Mutations in a nanobody designed against cobaltochelatase CobN

The starting design was a 120-residue nanobody (VHH), modelled with all three CDRs against a segment of bacterial cobaltochelatase CobN. Residues are numbered sequentially along each chain, without an antibody numbering scheme.

Target sequence: MLKIVAIVWQSYYNMLLKASKDIKDFSVKVYSVRALENERQKLEDALKELDDADIVFFYRSNESVWEEIERKVKEGGIKGKIVCLGHDPSYWTLSNWSRTLGSL

Starting nanobody: DVQLVESGGGLVQAGGSLGLSCAASGTTFGFVIMGWYRQAPGKQREMVATSISDGITYYADSAKGRFTISRDNAKNTVYLQMNSLKPEDTAVYYCNYLLLTPNPVFERYWGQGTQVTVSS

A model of the two together, with the target as the first chain:
Amino acid sequence: MLKIVAIVWQSYYNMLLKASKDIKDFSVKVYSVRALENERQKLEDALKELDDADIVFFYRSNESVWEEIERKVKEGGIKGKIVCLGHDPSYWTLSNWSRTLGSL
Amino acid sequence: DVQLVESGGGLVQAGGSLGLSCAASGTTFGFVIMGWYRQAPGKQREMVATSISDGITYYADSAKGRFTISRDNAKNTVYLQMNSLKPEDTAVYYCNYLLLTPNPVFERYWGQGTQVTVSS
Repeated sequence: MLKIVAIVWQSYYNMLLKASKDIKDFSVKVYSVRALENERQKLEDALKELDDADIVFFYRSNESVWEEIERKVKEGGIKGKIVCLGHDPSYWTLSNWSRTLGSL
Repeated sequence: DVQLVESGGGLVQAGGSLGLSCAASGTTFGFVIMGWYRQAPGKQREMVATSISDGITYYADSAKGRFTISRDNAKNTVYLQMNSLKPEDTAVYYCNYLLLTPNPVFERYWGQGTQVTVSS
């Protein structure tokens, strides 16, 4: 089963979580970055989930916990495709996807 | 909105081949996962093939080695080449787009389906 793990800015969490519940043919896990900032065990669980995800989706914001998330990505253990979006285009460089569809 | 139209279905003898296509129209943003699904009468819809990106594909066990998903970005079209067809491949085949948009919404679009019938 294809596995998607998403870590997103709090403002988008509920919308993305609701949309993910209609996707039953994939394994979809959605994390709020604010929850991860506040709960160390949740952060560790989310980082572990990235290891075997087929798709990693980030909507990056400015919380300091993003630095730890990016460090995990840059360690090179993630096998899946990484799509990193956000309001600041400098965030998008974390992506290892060779193409972006549409405009931002 | 994205609209998906499948074509290429029909009647074929066992051991034969068919090529399906799915043309997408409308505005798309973000990262797109493309797939082919099928539904036989009285059964649940099942994944057949998924394209995550250029060269990265996933197949159901029943399709491995016989089916090939591909895409033409210039035409906004995804294809399913089906070889060595068996009567159990008889189903309505649907294409599917899953969009991960810049306003992080998972948007899923389905075509209306194309019938594939494999006779013995």

In CDR3, nanobody P104 and F106 lay against a target helix bearing Y12, L16 and S20, while P104 and L100 covered target strand residue F57. F31, I33 and I52, from CDR1 and CDR2, gathered around target I55, and Y37 and R108 made polar contacts with target D25. Nothing was measured: all structures were predicted, and each effect came from comparing a model's interface scores. Each mutant was built on, and compared with, the best design at that point, called the current lead.

F29S+P102E was superior to the starting design by the score and became the current lead. In CDR1, F29 had rested on target S103, whereas serine made a backbone hydrogen bond to target R99. Like the proline before it, E102 in CDR3 only grazed target Y59 and L85. F31 also gained target K81, but neither mutation could be credited individually.

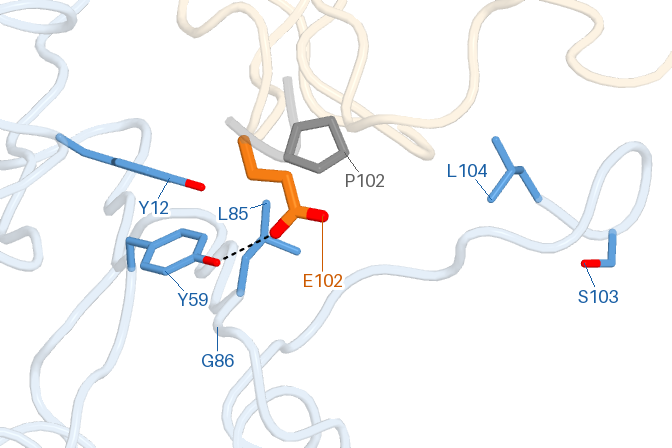
P102E near target Y12, Y59, L85 and G86, with the old side chain gray, the new one orange and target residues blue. Throughout, dashed lines are the polar contacts of just the one model drawn; the text follows the consensus of the predictions, so the two can differ.

I56D+E102W underperformed in silico. In CDR2, aspartate kept the isoleucine's contact with target K81 and added a salt bridge, while tryptophan settled against target L85. F106, however, left target I4 and F57 for A19 and S20, which may have offset those gains.

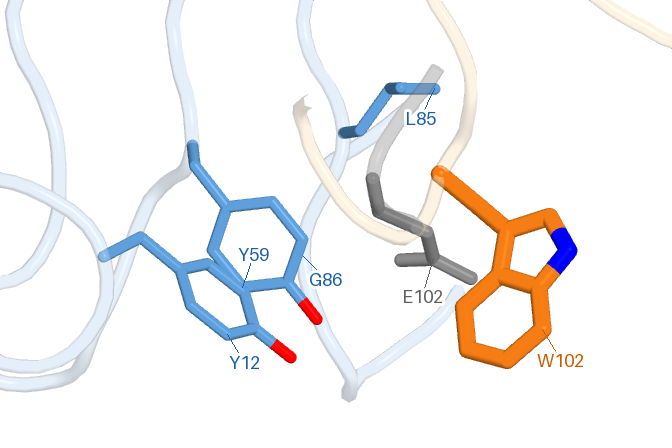
E102W beside target Y12, Y59, L85 and G86.

N103P was predicted to leave binding essentially unchanged and was not retained. Asparagine at this CDR3 position had no stable partner, and proline leaned on target Y12 without evident benefit.

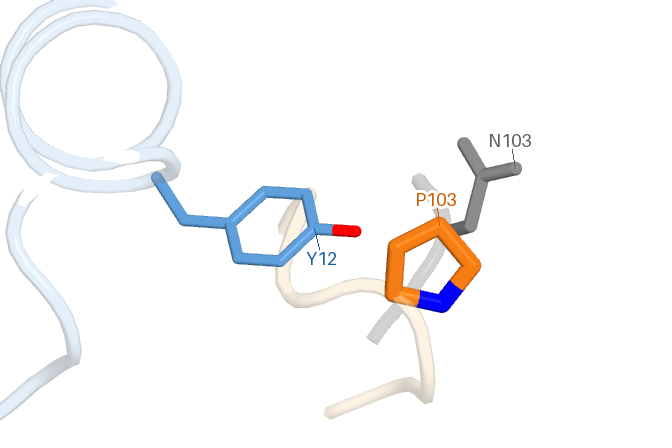
N103P beside target Y12.

V105N outperformed the current lead in silico and replaced it. Valine had only brushed target A19, and asparagine lay just as lightly near M15, L16 and A19 of that helix. Neighboring F106 gained target A19 and S20 while losing I4. A polar residue may better suit this loosely contacting position, or may have let F106 settle along the helix.

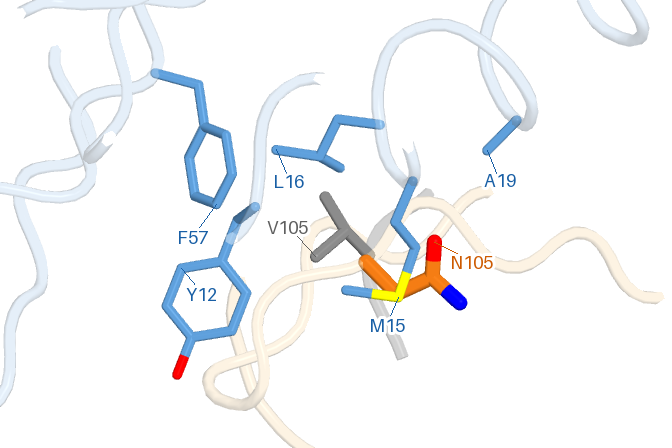
V105N near target Y12, M15, L16, A19 and F57.

I56S+N103T was predicted to impair binding severely. I56 had rested on target T100 in the current lead, but serine found no lasting partner, and threonine remained peripheral near target Y12 and Y59. The nanobody shifted, gaining contacts with target L104 and D54 but separating T50 from target L2 and F106 from target F57. Those hydrophobic losses may have outweighed the gains.

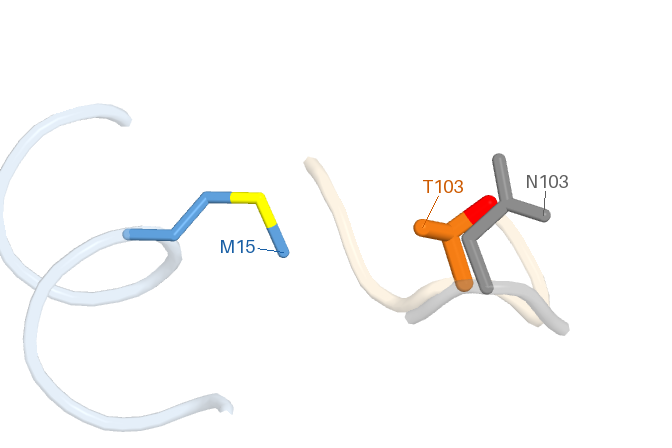
N103T near target M15.

L100I was inferior by the score. Both CDR3 side chains contacted target F57, but nanobody Y58 lost target L2. Isoleucine branches closer to the backbone than leucine, so it may have fitted the strand surface differently and disturbed CDR2 indirectly.

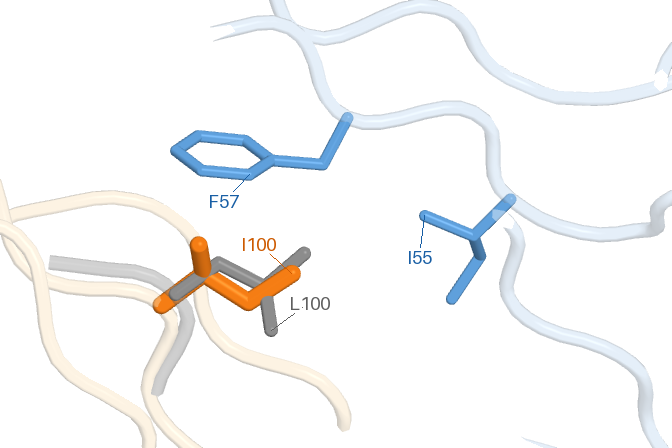
L100I beside target I55 and F57.

Y58N+F106L underperformed by a wide margin in silico. F106 had spanned target L16, A19, S20, I23, V28 and F57, whereas leucine reached only L16, S20 and I23. Asparagine kept the tyrosine's contact with target L2, but the pose moved and T50 lost that residue. Underfilling the space between helix and strands was a plausible cause, although both mutations removed an aromatic ring.

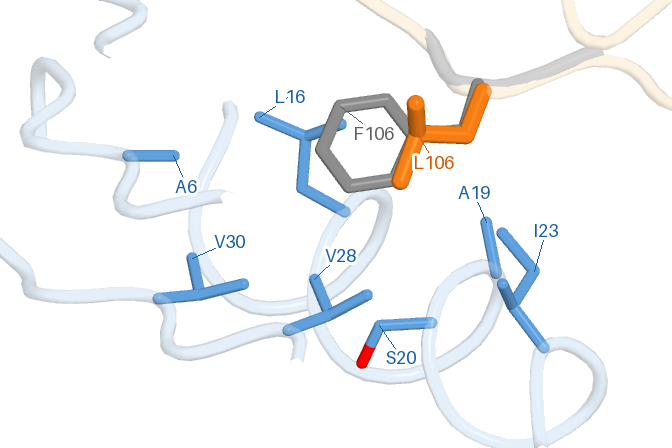
F106L among target A6, L16, A19, S20, I23, V28 and V30.

P104T+R108Y was far inferior by the score. Threonine retained the proline's contacts with target Y12, F57 and Y59 but not L16, and F106 lost target F57. Tyrosine replaced the salt bridge to target D25 with hydrogen bonds and lay against target D22, I23 and F26. Framework R45 took over the salt bridge, while Y37 lost its hydrogen bond to that aspartate. The added contacts apparently did not compensate for the disturbance.

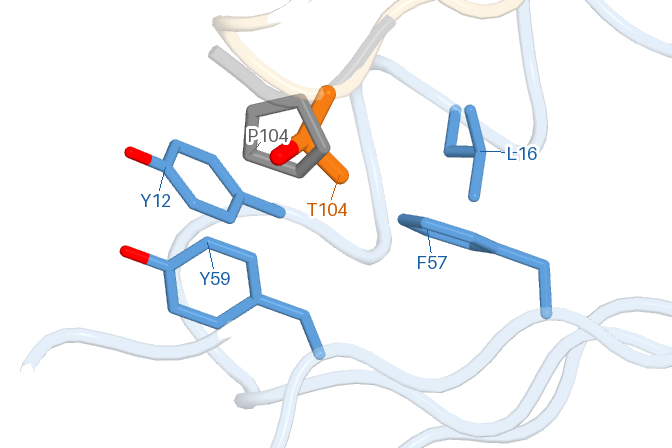
P104T among target Y12, L16, F57 and Y59.

For I33V+P104G, a large loss of binding was predicted. Valine fell short of the isoleucine's firm contact with target I55, and glycine barely reached the aromatic cluster that proline had occupied. L98 and F106 also lost target I23 and A19, respectively. Both mutations removed nonpolar bulk, and glycine probably loosened CDR3.

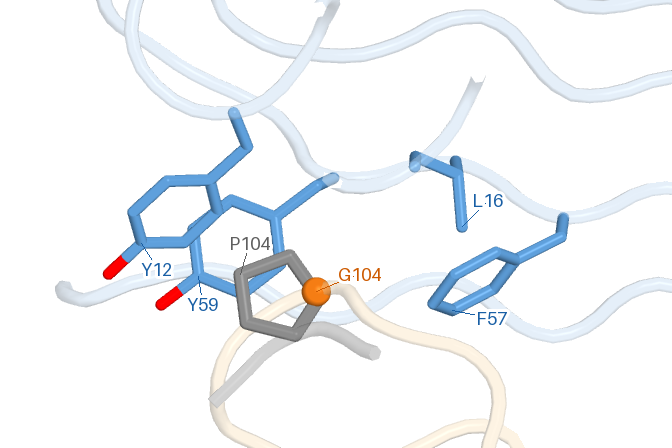
P104G among target Y12, L16, F57 and Y59.

Y58L underperformed the current lead in silico. Leucine preserved the contact with target L2, and R108 gained target F26, so the contacts did not explain the decline. The tyrosine's broad ring or hydroxyl may have mattered.

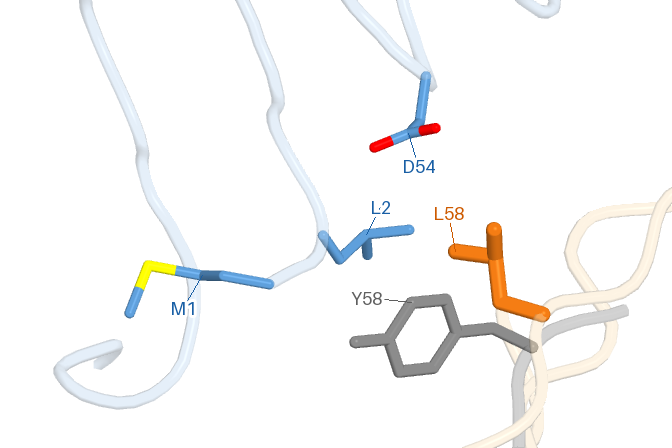
Y58L beside target M1, L2 and D54.

F31Q+L100N was predicted to weaken binding drastically, and the model could not place the nanobody reliably. F31 had covered target K81 and V83, and L100 had covered target F57. Polar amides were probably poor substitutes on these largely nonpolar strand surfaces.

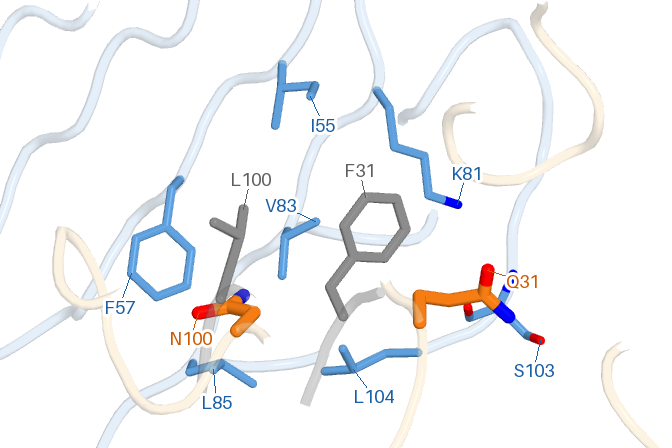
F31Q+L100N overlaid on the current lead's pose, near target I55, F57, K81, V83 and L85.

I33L+N105V proved markedly inferior by the score. Leucine still contacted target I55, and the restored valine rested on target M15. Y58 gained target M1, but F106 lost target F57. The reversion undid an earlier improvement and probably contributed, leaving the leucine's share unclear.

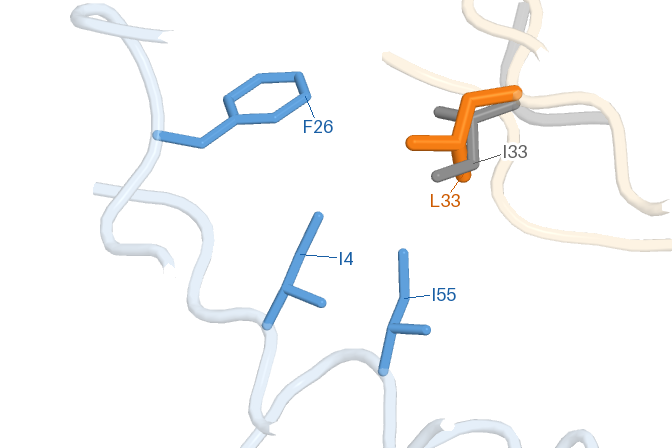
I33L beside target I4, F26 and I55.

F31Y+T101S performed on a par with the current lead in silico and was not adopted. Tyrosine preserved the ring's contacts with target K81 and V83, while serine, like threonine, only skimmed target F57 and L85. These conservative changes seemed tolerated, although F106 lost target A19.

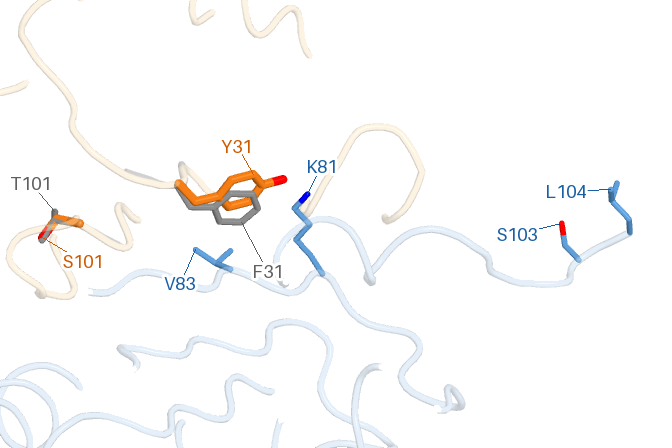
F31Y+T101S, with target K81, V83, S103 and L104 drawn.

S53I+Y58L was predicted to impair binding greatly. Serine in CDR2 had lacked a consistent partner, whereas isoleucine pressed against target K81 and W97. L58 still touched target L2, but T50 no longer did. Because Y58L alone had cost less, the added bulk at position 53 probably deepened the loss.

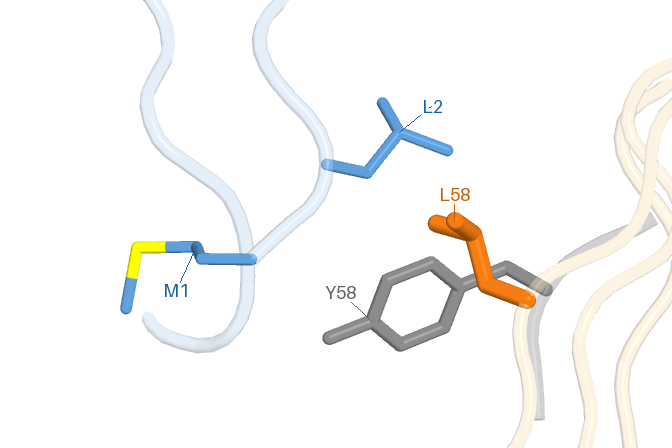
Y58L beside target M1 and L2.

N103F was about equal to the current lead by the score and was set aside. Asparagine had lain at the fringe of target Y12 and Y59, and phenylalanine merely grazed Y12, suggesting that the ring stayed mostly outside the interface.

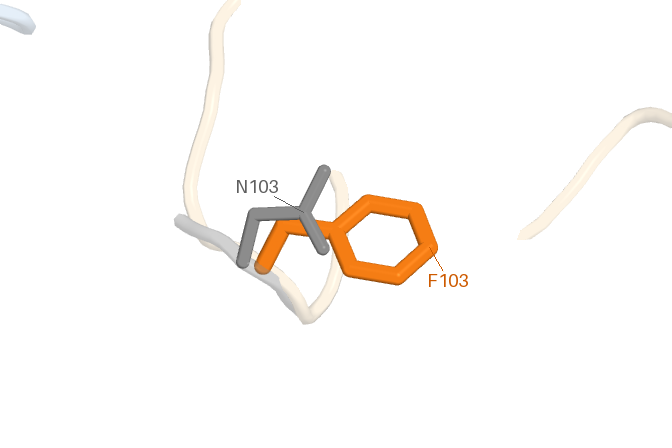
N103F, with no target residue close enough to be drawn.

I33D+T50M underperformed severely in silico and yielded no trustworthy binding pose. I33 had contacted target I55, and T50 in CDR2 had contacted target L2. A charge on this hydrophobic patch was probably costly, and the longer methionine may have crowded it.

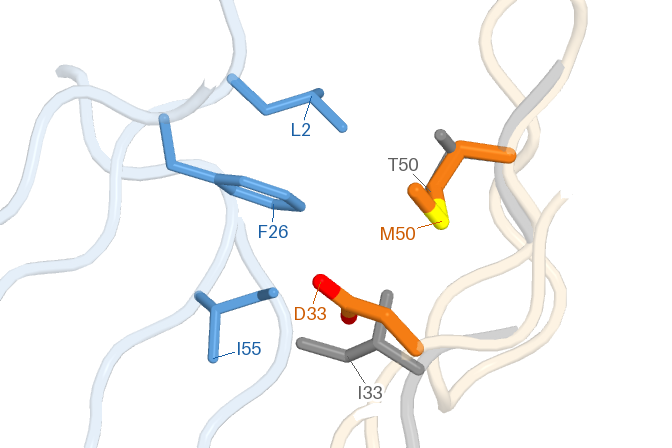
I33D+T50M overlaid on the current lead's pose, near target L2, F26 and I55.

F31G+Y58K was inferior by the score. Glycine gave up target K81 and V83 and barely reached target W97. Lysine kept target L2 and formed a salt bridge with target D54, while the nanobody moved and L100 gained target W97. The new contacts may have only partly repaid the loss of two rings.

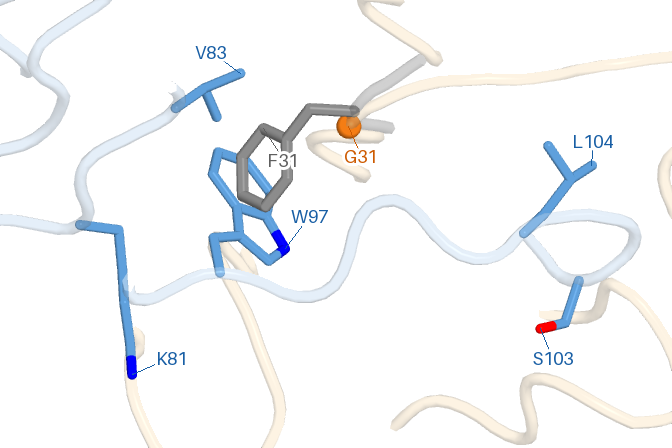
F31G near target K81, V83, W97, S103 and L104.

I56N+N103P was predicted to improve binding and became the current lead. Asparagine relinquished the isoleucine's contact with target T100, and proline turned a glancing contact with target Y12 into a firm one. As the pose shifted, T50 moved from target L2 to F26, Y58 gained target D54, and F106 regained target I4. N103P alone had been neutral in an earlier lead, so the benefit may have come from I56N or from the combination.

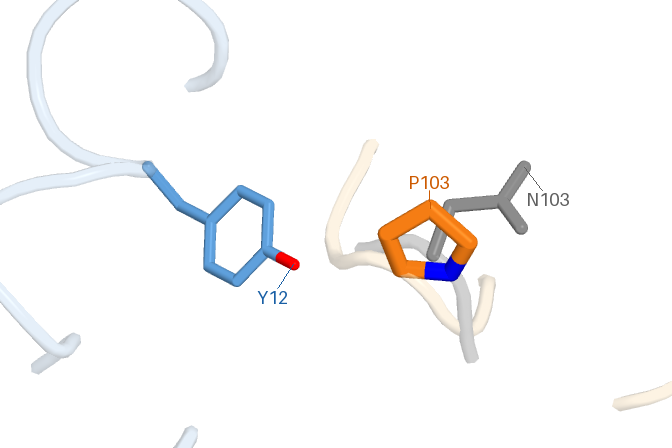
N103P beside target Y12.

This last mutant, carrying F29S+I56N+P102E+N103P+V105N, was the best design overall. It far outperformed the starting design in silico, and its interface was predicted with confidence.

Final nanobody: DVQLVESGGGLVQAGGSLGLSCAASGTTSGFVIMGWYRQAPGKQREMVATSISDGNTYYADSAKGRFTISRDNAKNTVYLQMNSLKPEDTAVYYCNYLLLTEPPNFERYWGQGTQVTVSS

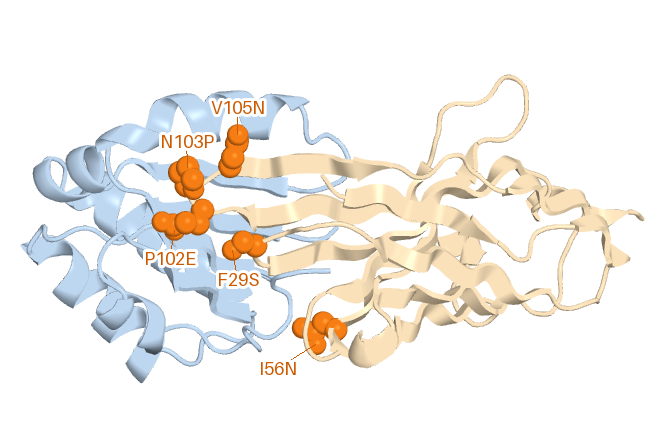
The final complex, with the target pale blue, the nanobody pale orange and side chains differing from the start as orange spheres.

Overall, the predictions favored a hydrophobic CDR3 filling the space between the target's helix and strands: a large aromatic at 106 spanning target I4, L16, I23, V28 and F57, proline at 104 against target Y12, F57 and Y59, and leucine at 100 on target F57. They also favored an aromatic at 31 over target K81 and V83, isoleucine at 33 on target I55, and tyrosine at 58 beside target L2 and D54. Y37 and R108 supplied polar partners for target D25 in the final design. At the periphery, asparagine was preferred to valine at 105, while 103 tolerated varied side chains.

The predictions argued against shrinking the hydrophobic anchors, making them polar or charged, and adding bulk at 53, although most of that evidence came from paired mutations. Even conservative swaps such as L100I carried a cost, and extra contacts or salt bridges did not by themselves assure better predicted binding.